# Nanobody designs against a putative gamma-glutamylcyclotransferase

The target was a putative gamma-glutamylcyclotransferase from Actinocorallia, possibly just one domain of it. Its site combined helical surfaces with neighboring loops, mixing hydrophobic and charged side chains.

Target sequence: MPDLFVYGTLRFPEILEALLGRVPRLSPASADGWRVAALPGLAYPGLVRAEGRAEGLVVEGLAEAELEILHAYEDDDYTVETVPLTDGRRALAYVWRHAALPDAWDPAAFDVAAWVPVCVAFRAELPRDRAPREAG

Starting nanobody: QVQLQESGGGLVQPGGSLRLSCTASESPHRKFVMGWYRQISGKERELVARILGARHRTDYSDSVKGRFTITRDNTKNTVYLQMNSLKRGDTAVYYCNAVKMANFELEYIWGQGTQVTVSS

Modelled complex:
């Protein structure tokens, strides 16, 4: 399974716990040629192309069903791209599809505790956790 | 502001079929879990079916399993409900729904509803 580079709300162990029911292995990582941007009217950020470096974490050992949950959490507002990291690893990342602000998003200012119950509620709105079926 | 527009309701005989459509006015910058609910006269609104993003992961109420199929065309921001083998008990107002994460809350977006009447 591919590694996932997270830079925004998914960088917080509490949020991964709320969505997945566990905290996967996390390790620090960076990506050159990207920035973690504030978004118009939104508390969460986006990864966009820019001069600079995006800081984040690599999430390791995700199961396919877990990636499906995270893709649903991000939905169609982000594309999934493979991003080279400064340490030589390559990882999937959620890249923002829309306009972003020139300001950087500050993870230290994000209210993780307030976000956690929303993630729990979101997870409860997903269809029941069933493996994809090969219908004939 | 996201709006949902439903179509496809109508009058049909028992055993017949209908296809409901629901189009979202805006999509690419919004997180969406979409689905269909119905309100049978005198009862509370109940889940019929729901679908996740581009992965087509679905869930159905027991009362419609095997008869109804929900699908999604993300390129058109449209969700469909194919309703086969309709019964008189399926008569209801059907509502399209979308759920997204917003700033520190879930946002629920409802269509205006479309009447489905199953009668001979």
């Amino acid at each position: 399974m591919p590694d996932l580079f997270v830079y925004g709300t998914l960088r917080f162990p509490e949020i991964l716990e709320a969505l997945l029911g566990r905290v996967p292995r996390l390790s620090p990582a960076s990506a050159d040629g990207w920035r973690v941007a504030a978004l118009p009217g939104l508390a969460y950020p986006g990864l966009v192309r820019a001069e600079g470096r995006a800081e984040g974490l690599v999430v390791e050992g995700l199961a396919e069903a877990e990636l499906e949950i995270l893709h649903a959490y991000e939905d169609d507002d982000y594309t999934v791209e493979t991003v080279p990291l400064t340490d030589g690893r390559r990882a999937l990342a959620y890249v923002w599809r829309h306009a972003a602000l020139p300001d950087a998003w500050d993870p230290a200012a994000f209210d993780v505790a307030a976000w956690v119950p929303v993630c729990v509620a979101f997870r409860a709105e997903l269809p029941r956790d069933r493996a994809p079926r090969e219908a004939g | 502001q996201v709006q949902l527009q439903e179509s496809g309701g109508g009058l049909v005989q028992p055993g017949g079929s209908l296809r409901l459509s629901c189009t979202a006015s805006e999509s690419p910058h919004r997180k969406f879990v979409m689905g269909w609910y119905r309100q049978i006269s005198g009862k509370e609104r109940e889940l019929v079916a729901r679908i996740l993003g581009a992965r087509h992961r679905t869930d159905y109420s027991d009362s419609v399993k095997g008869r109804f199929t929900i699908t999604r065309d993300n390129t058109k921001n449209t969700v469909y409900l194919q309703m086969n083998s309709l019964k008189r008990g399926d008569t209801a107002v059907y509502y399209c729904n979308a759920v997204k994460m917003a700033n520190f809350e879930l946002e629920y977006i409802w269509g205006q509803g479309t009447q489905v009447t199953v009668s001979s």

Residues are numbered sequentially along each chain, without an antibody numbering scheme. All structures and changes in binding came from a computer's predictions for each variant, and none was measured.

At the start, the nanobody's CDR3 lay against the target's Y73 and the helix bearing W115, V118 and F122. CDR2 met the target's E68 and the stretch from E125 to R128, while CDR1 reached Y73, E74 and D77.

1. With F32W, R50I and Y108F, predicted affinity was lower than for the starting design. The binder's R50 and Y108 had both made polar bonds to the target's E125, and neither replacement could, which probably contributed. Position 32 had little contact either way.

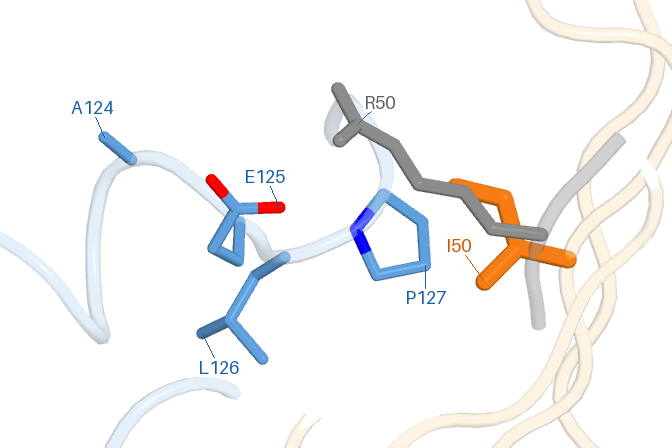
R50I near the target's A124 to P127, with the old side chain gray, the new one orange and target residues blue. Each close-up shows one of several predicted models, with close polar atoms joined by dashes; a bond that most other predictions lack is treated as absent in the text.

2. F32K with M101Y gave a poorer predicted binder. The binder's M101 had nestled among the target's Y73, W115, V118 and F122, where a rigid ring might fit less easily. This design could not be placed reliably on the target, so the cause remained uncertain.

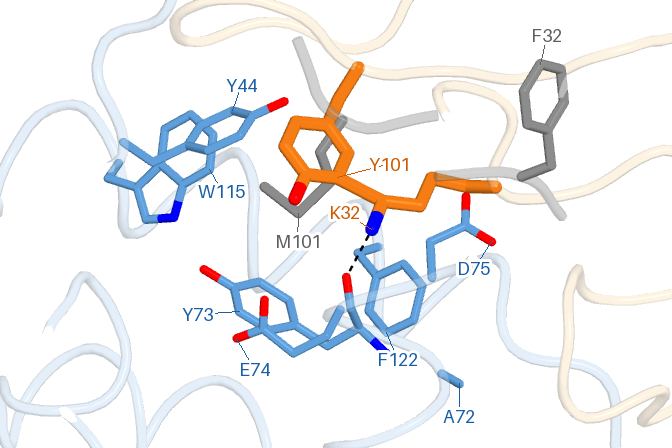
M101Y and F32K with the target's Y73, D75, W115 and F122.

3. L52G and R55G left predicted affinity about the same, and were not kept. The binder's L52 had rested on the target's A72, L126 and P127, whereas glycine only grazed P127. R55 had been peripheral. Neither side chain seemed essential here.

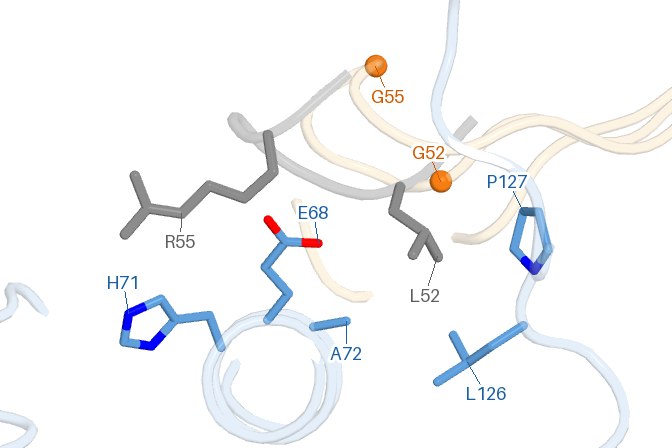
L52G and R55G with the target's E68, H71, A72, L126 and P127.

4. K31I with R57S came out about level in the prediction, and the start remained the best design so far. The binder lost K31's hydrogen bond to the target's Y73 backbone and R57's salt bridge to E68. New hydrogen bonds from its H29 and R30 to the target's D77 and Y44 may have compensated.

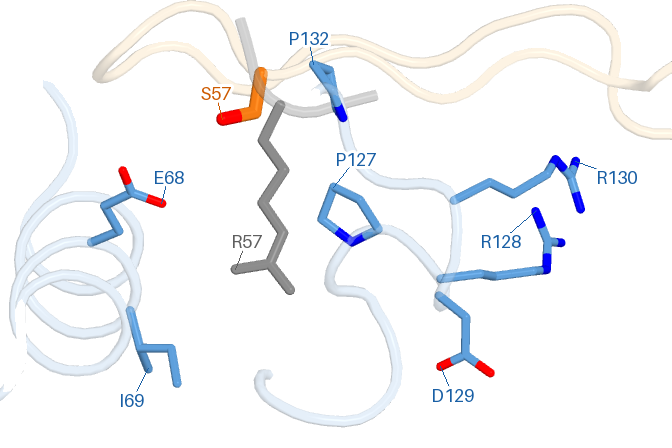
R57S with the target's E68 and P127 to R130.

5. The design with D59N and L106F was predicted to bind far worse. The binder's D59 had hydrogen-bonded to the target's R128 backbone, and L106 had fitted against V118, A121 and F122. Losing the charge or adding bulk could have been responsible, but no dependable pose emerged to show which.

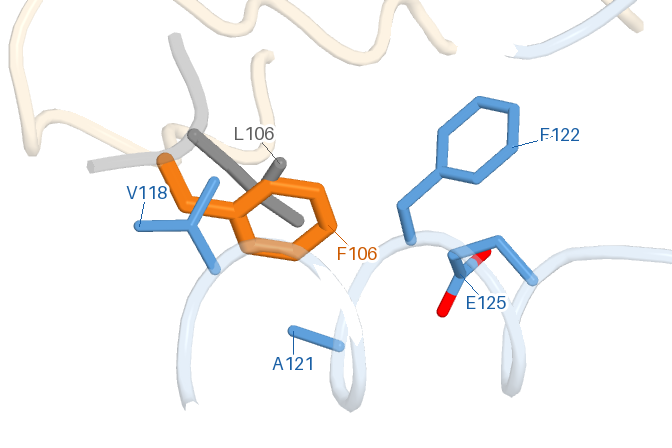
L106F with the target's V118, A121, F122 and E125.

6. D59Q and Y108N came out far behind in the prediction, with the binding position unresolved. Glutamine lengthened and neutralized the side chain facing the target's R128 backbone, while asparagine may have been too short to reach E125 as tyrosine had.

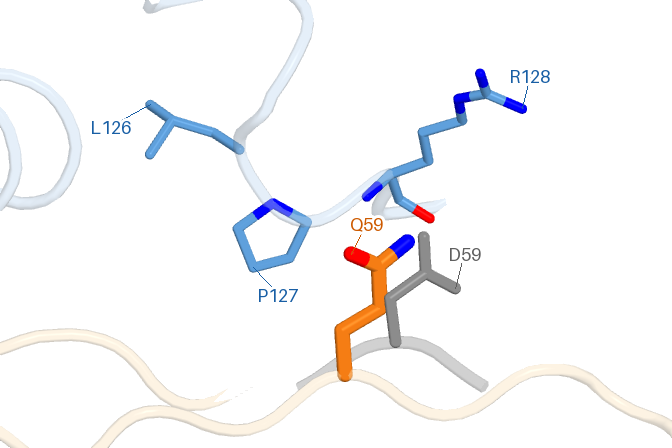
D59Q with the target's L126, P127 and R128.

7. For R57K with F104V, predicted affinity was lower. Lysine kept the salt bridge to the target's E68 and added one to D129. Valine retained only W115 from phenylalanine's broad contact with the target's A43, F110, D111, A114 and W115. That loss was a possible cause, though the replacements were not tested separately.

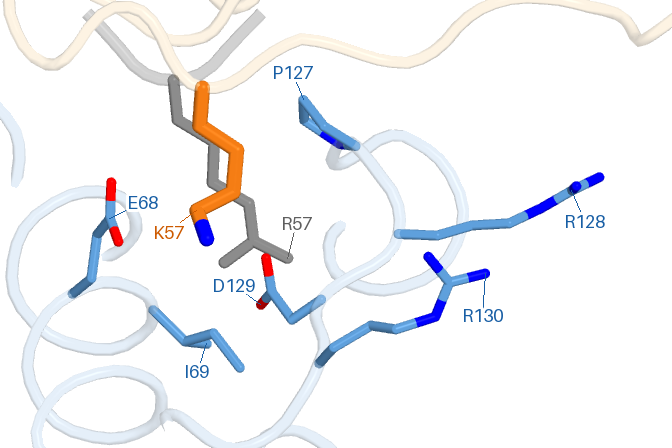
R57K with the target's E68, P127 and D129.

8. K31Q, A54G and L106R made a much poorer predicted binder, with no trustworthy pose. Arginine put a charge where leucine had met the target's hydrophobic V118, A121 and F122, a plausible mismatch. The other replacements altered a contact with the target's Y73 and a marginal one with D76.

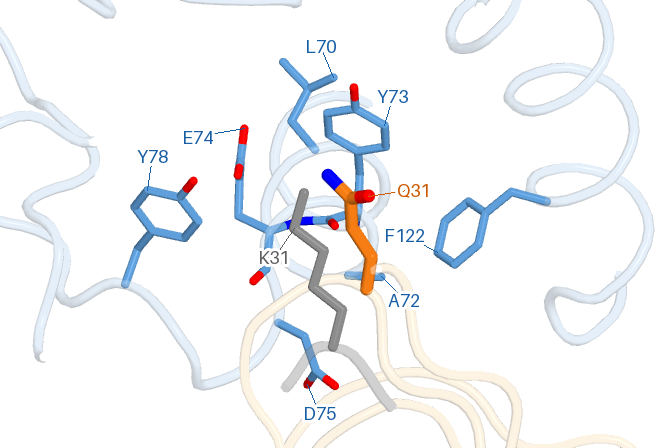
K31Q, laid onto the earlier design's pose, with the target's Y73, E74 and D75.

9. With K31M and M101V, the design was predicted to bind worse, despite new contacts from the binder's H29 and F32. M31 lost the hydrogen bond to the target's Y73, and V101 kept only W115 from methionine's pocket. Since K31 had been replaced without net cost in design 4, the shorter side chain at 101 was the likelier cause.

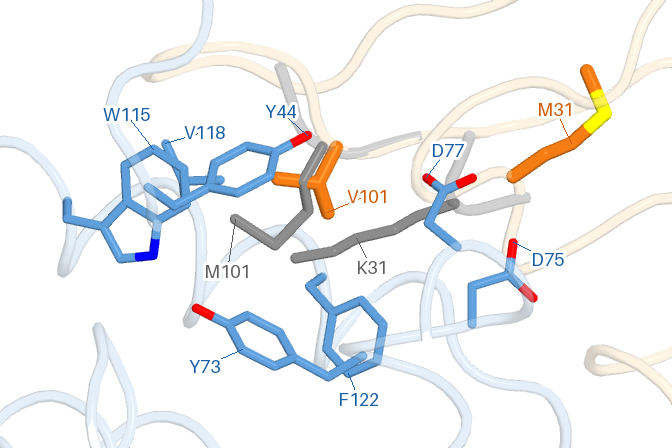
M101V and K31M with the target's Y73, D75, W115, V118 and F122.

10. D59R with L106Y came out far behind in the prediction and had no convincing placement. Arginine reversed the charge beside the target's R128, while tyrosine brought a large ring to the helix at A121 and F122. Either might have disrupted the fit.

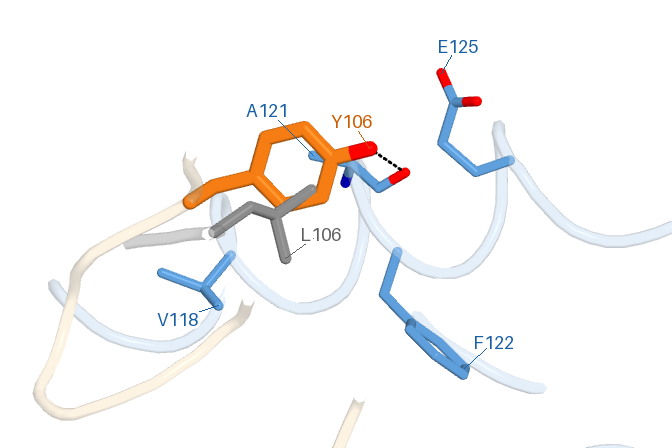
L106Y with the target's V118, A121, F122 and E125.

11. After R55D, R57S and N103R, predicted affinity was much lower and the pose uncertain. The binder's N103 had hydrogen-bonded to the target's G41 and A43 backbone, which a long arginine might not manage. D55 also brought negative charge near the target's E68. R57S had been tolerated in design 4, making these two the stronger suspects.

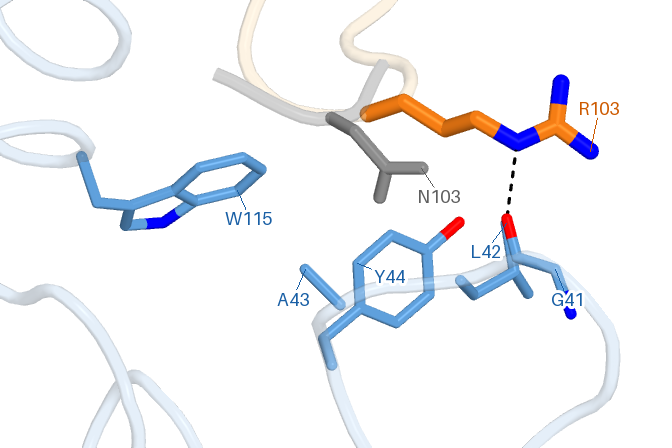
N103R with the target's G41 to Y44 and W115.

12. L52E with R57Y gave a better predicted binder, which became the best design so far. Glutamate kept leucine's contacts with the target's L126 and P127 and added a salt bridge to R130. Tyrosine gave up the bridge to the target's E68 but lay against P127 and R130. Elsewhere, the binder's R55 gained a salt bridge to the target's E64, and R50 a hydrogen bond to the A124 backbone. An acid and a ring together seemed to suit this proline- and arginine-bearing loop.

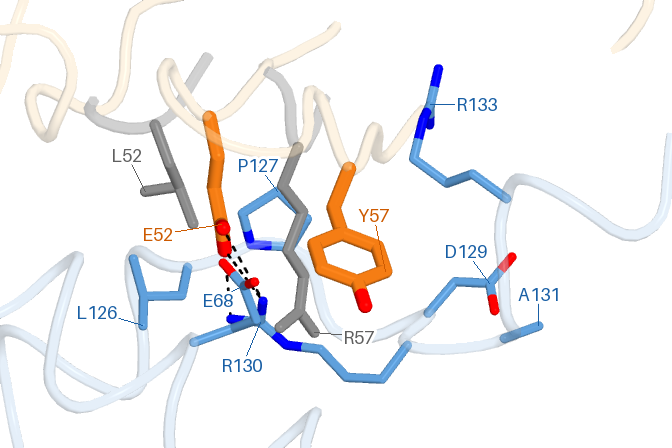
R57Y and L52E with the target's E68, L126, P127 and R130.

13. Adding F104G and Y108R made predicted affinity higher again, and both were carried forward. R108 replaced tyrosine's hydrogen bond to the target's E125 with a salt bridge. The binder's R50 gave up its own bridge to E125 and gained a hydrogen bond to the target's L126 backbone. Glycine shed nearly all of phenylalanine's contacts, so that patch was dispensable in this setting. The new charge pairing or a more flexible loop may have helped.

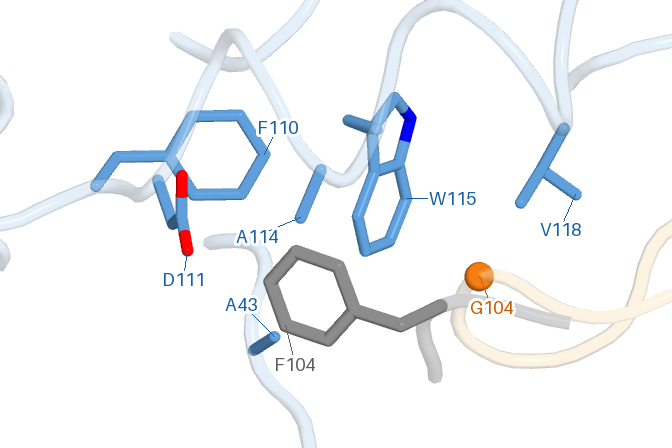
F104G with the target's A43, F110, D111, A114 and W115.

14. R50F, R55L and L106F were together predicted to bind far worse than design 13, and yielded no reliable pose. The new side chains could reproduce neither R50's hydrogen bonds to the target's A124, E125 and L126 backbone nor R55's salt bridges to E64 and E68. Leucine 106 had again been enlarged, so several causes were possible.

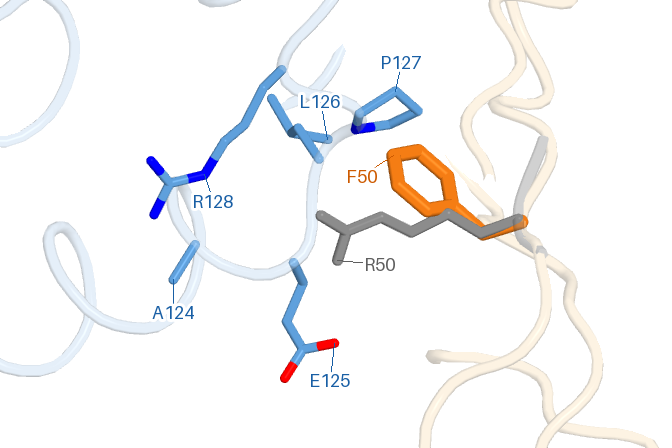
R50F, laid onto the earlier design's pose, with the target's A124 to R128.

15. P28N with K100R left predicted affinity essentially unchanged, and design 13 stayed in place. The new side chains only brushed the target's D76 and F122. The binder's N103 lost its hydrogen bonds to the target's G41 and A43, suggesting that these were not indispensable.

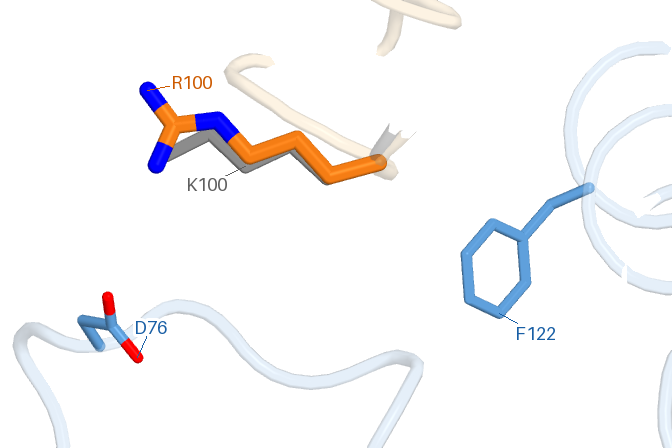
K100R with the target's D76 and F122.

16. A54H, K100R and A102Y came out ahead in the prediction, giving a new best design so far. Neither alanine had made steady contact. H54 now lightly touched the target's H71, and Y102 its L42, Y44 and D75, while R100 stayed marginal. The binder's K31 gained a backbone hydrogen bond to the target's D76. These modest changes explained the result only in part.

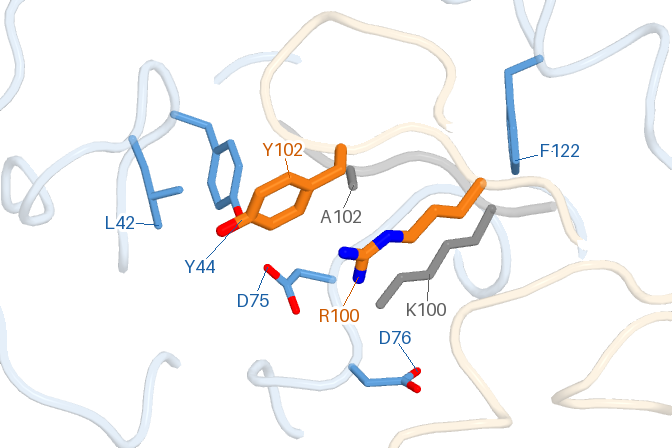
A102Y and K100R with the target's L42, Y44, D75, D76 and F122.

17. G104S with R108Y was a far poorer predicted binder than design 16. Tyrosine traded the salt bridge to the target's E125 for a hydrogen bond, and the binder's K31 lost its bond to D76. Serine rested on the target's W115 and H54 gained a hydrogen bond to E68, evidently without compensating. This supported the G104 and R108 pairing but did not separate their contributions.

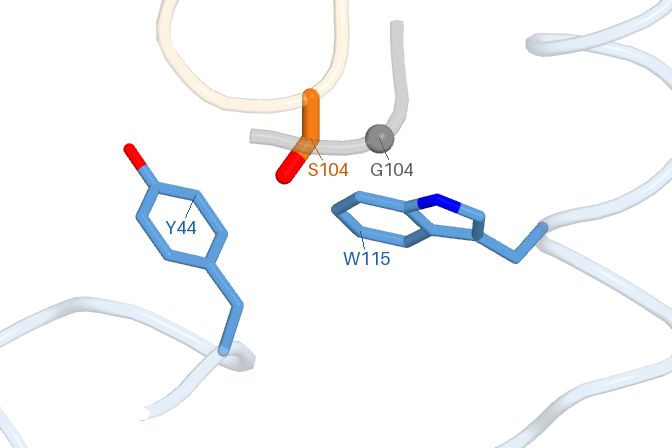
G104S with the target's Y44 and W115.

18. With T58A and D59F, predicted affinity was lower than for design 16. A58 gained a backbone hydrogen bond to the target's D129. F59 still contacted the target's P127 but lost the bond to the R128 backbone, and the binder's R50 exchanged its bond to L126 for a salt bridge to E125. A weaker hold on this backbone probably contributed.

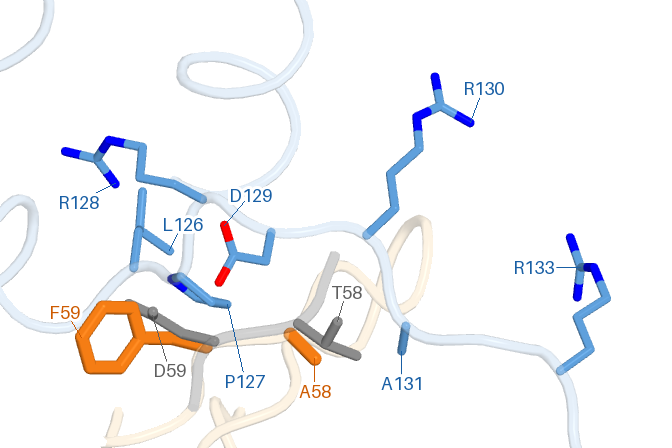
D59F and T58A with the target's L126 to R130.

The best overall was design 16, carrying L52E, A54H, R57Y, K100R, A102Y, F104G and Y108R. It was predicted to bind far better than the start, with a confidently modelled interface.

Final nanobody: QVQLQESGGGLVQPGGSLRLSCTASESPHRKFVMGWYRQISGKERELVARIEGHRHYTDYSDSVKGRFTITRDNTKNTVYLQMNSLKRGDTAVYYCNAVRMYNGELERIWGQGTQVTVSS

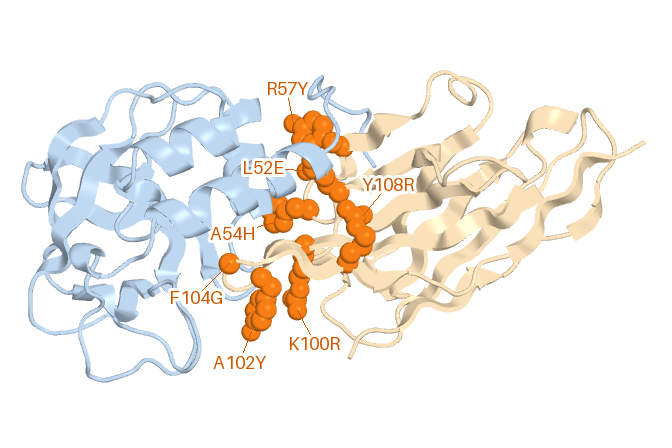
The final complex, with the target pale blue, the binder pale orange and side chains that differ from the start as orange spheres.

What did this target want? Every design changed several positions, so the individual preferences remained inferences. On the hydrophobic helix, the predictions favored a long, flexible methionine at binder position 101, reaching the target's Y73, W115, V118, C119 and F122, and leucine at 106 against A121 and F122.

Around the target's E125 to R130, they favored polar partners: R108 for the E125 side chain, alongside glycine at 104; R50 and D59 for exposed backbone; and E52 with Y57 for P127 and R130. The binder's positive R55 complemented the target's E64 and E68, and a compact N103 suited the G41 to A43 loop.

The predictions disfavored designs that put a ring or valine at 101, a ring or charge at 106, or a hydrophobic residue at 50, as well as every design that gave up the aspartate at 59.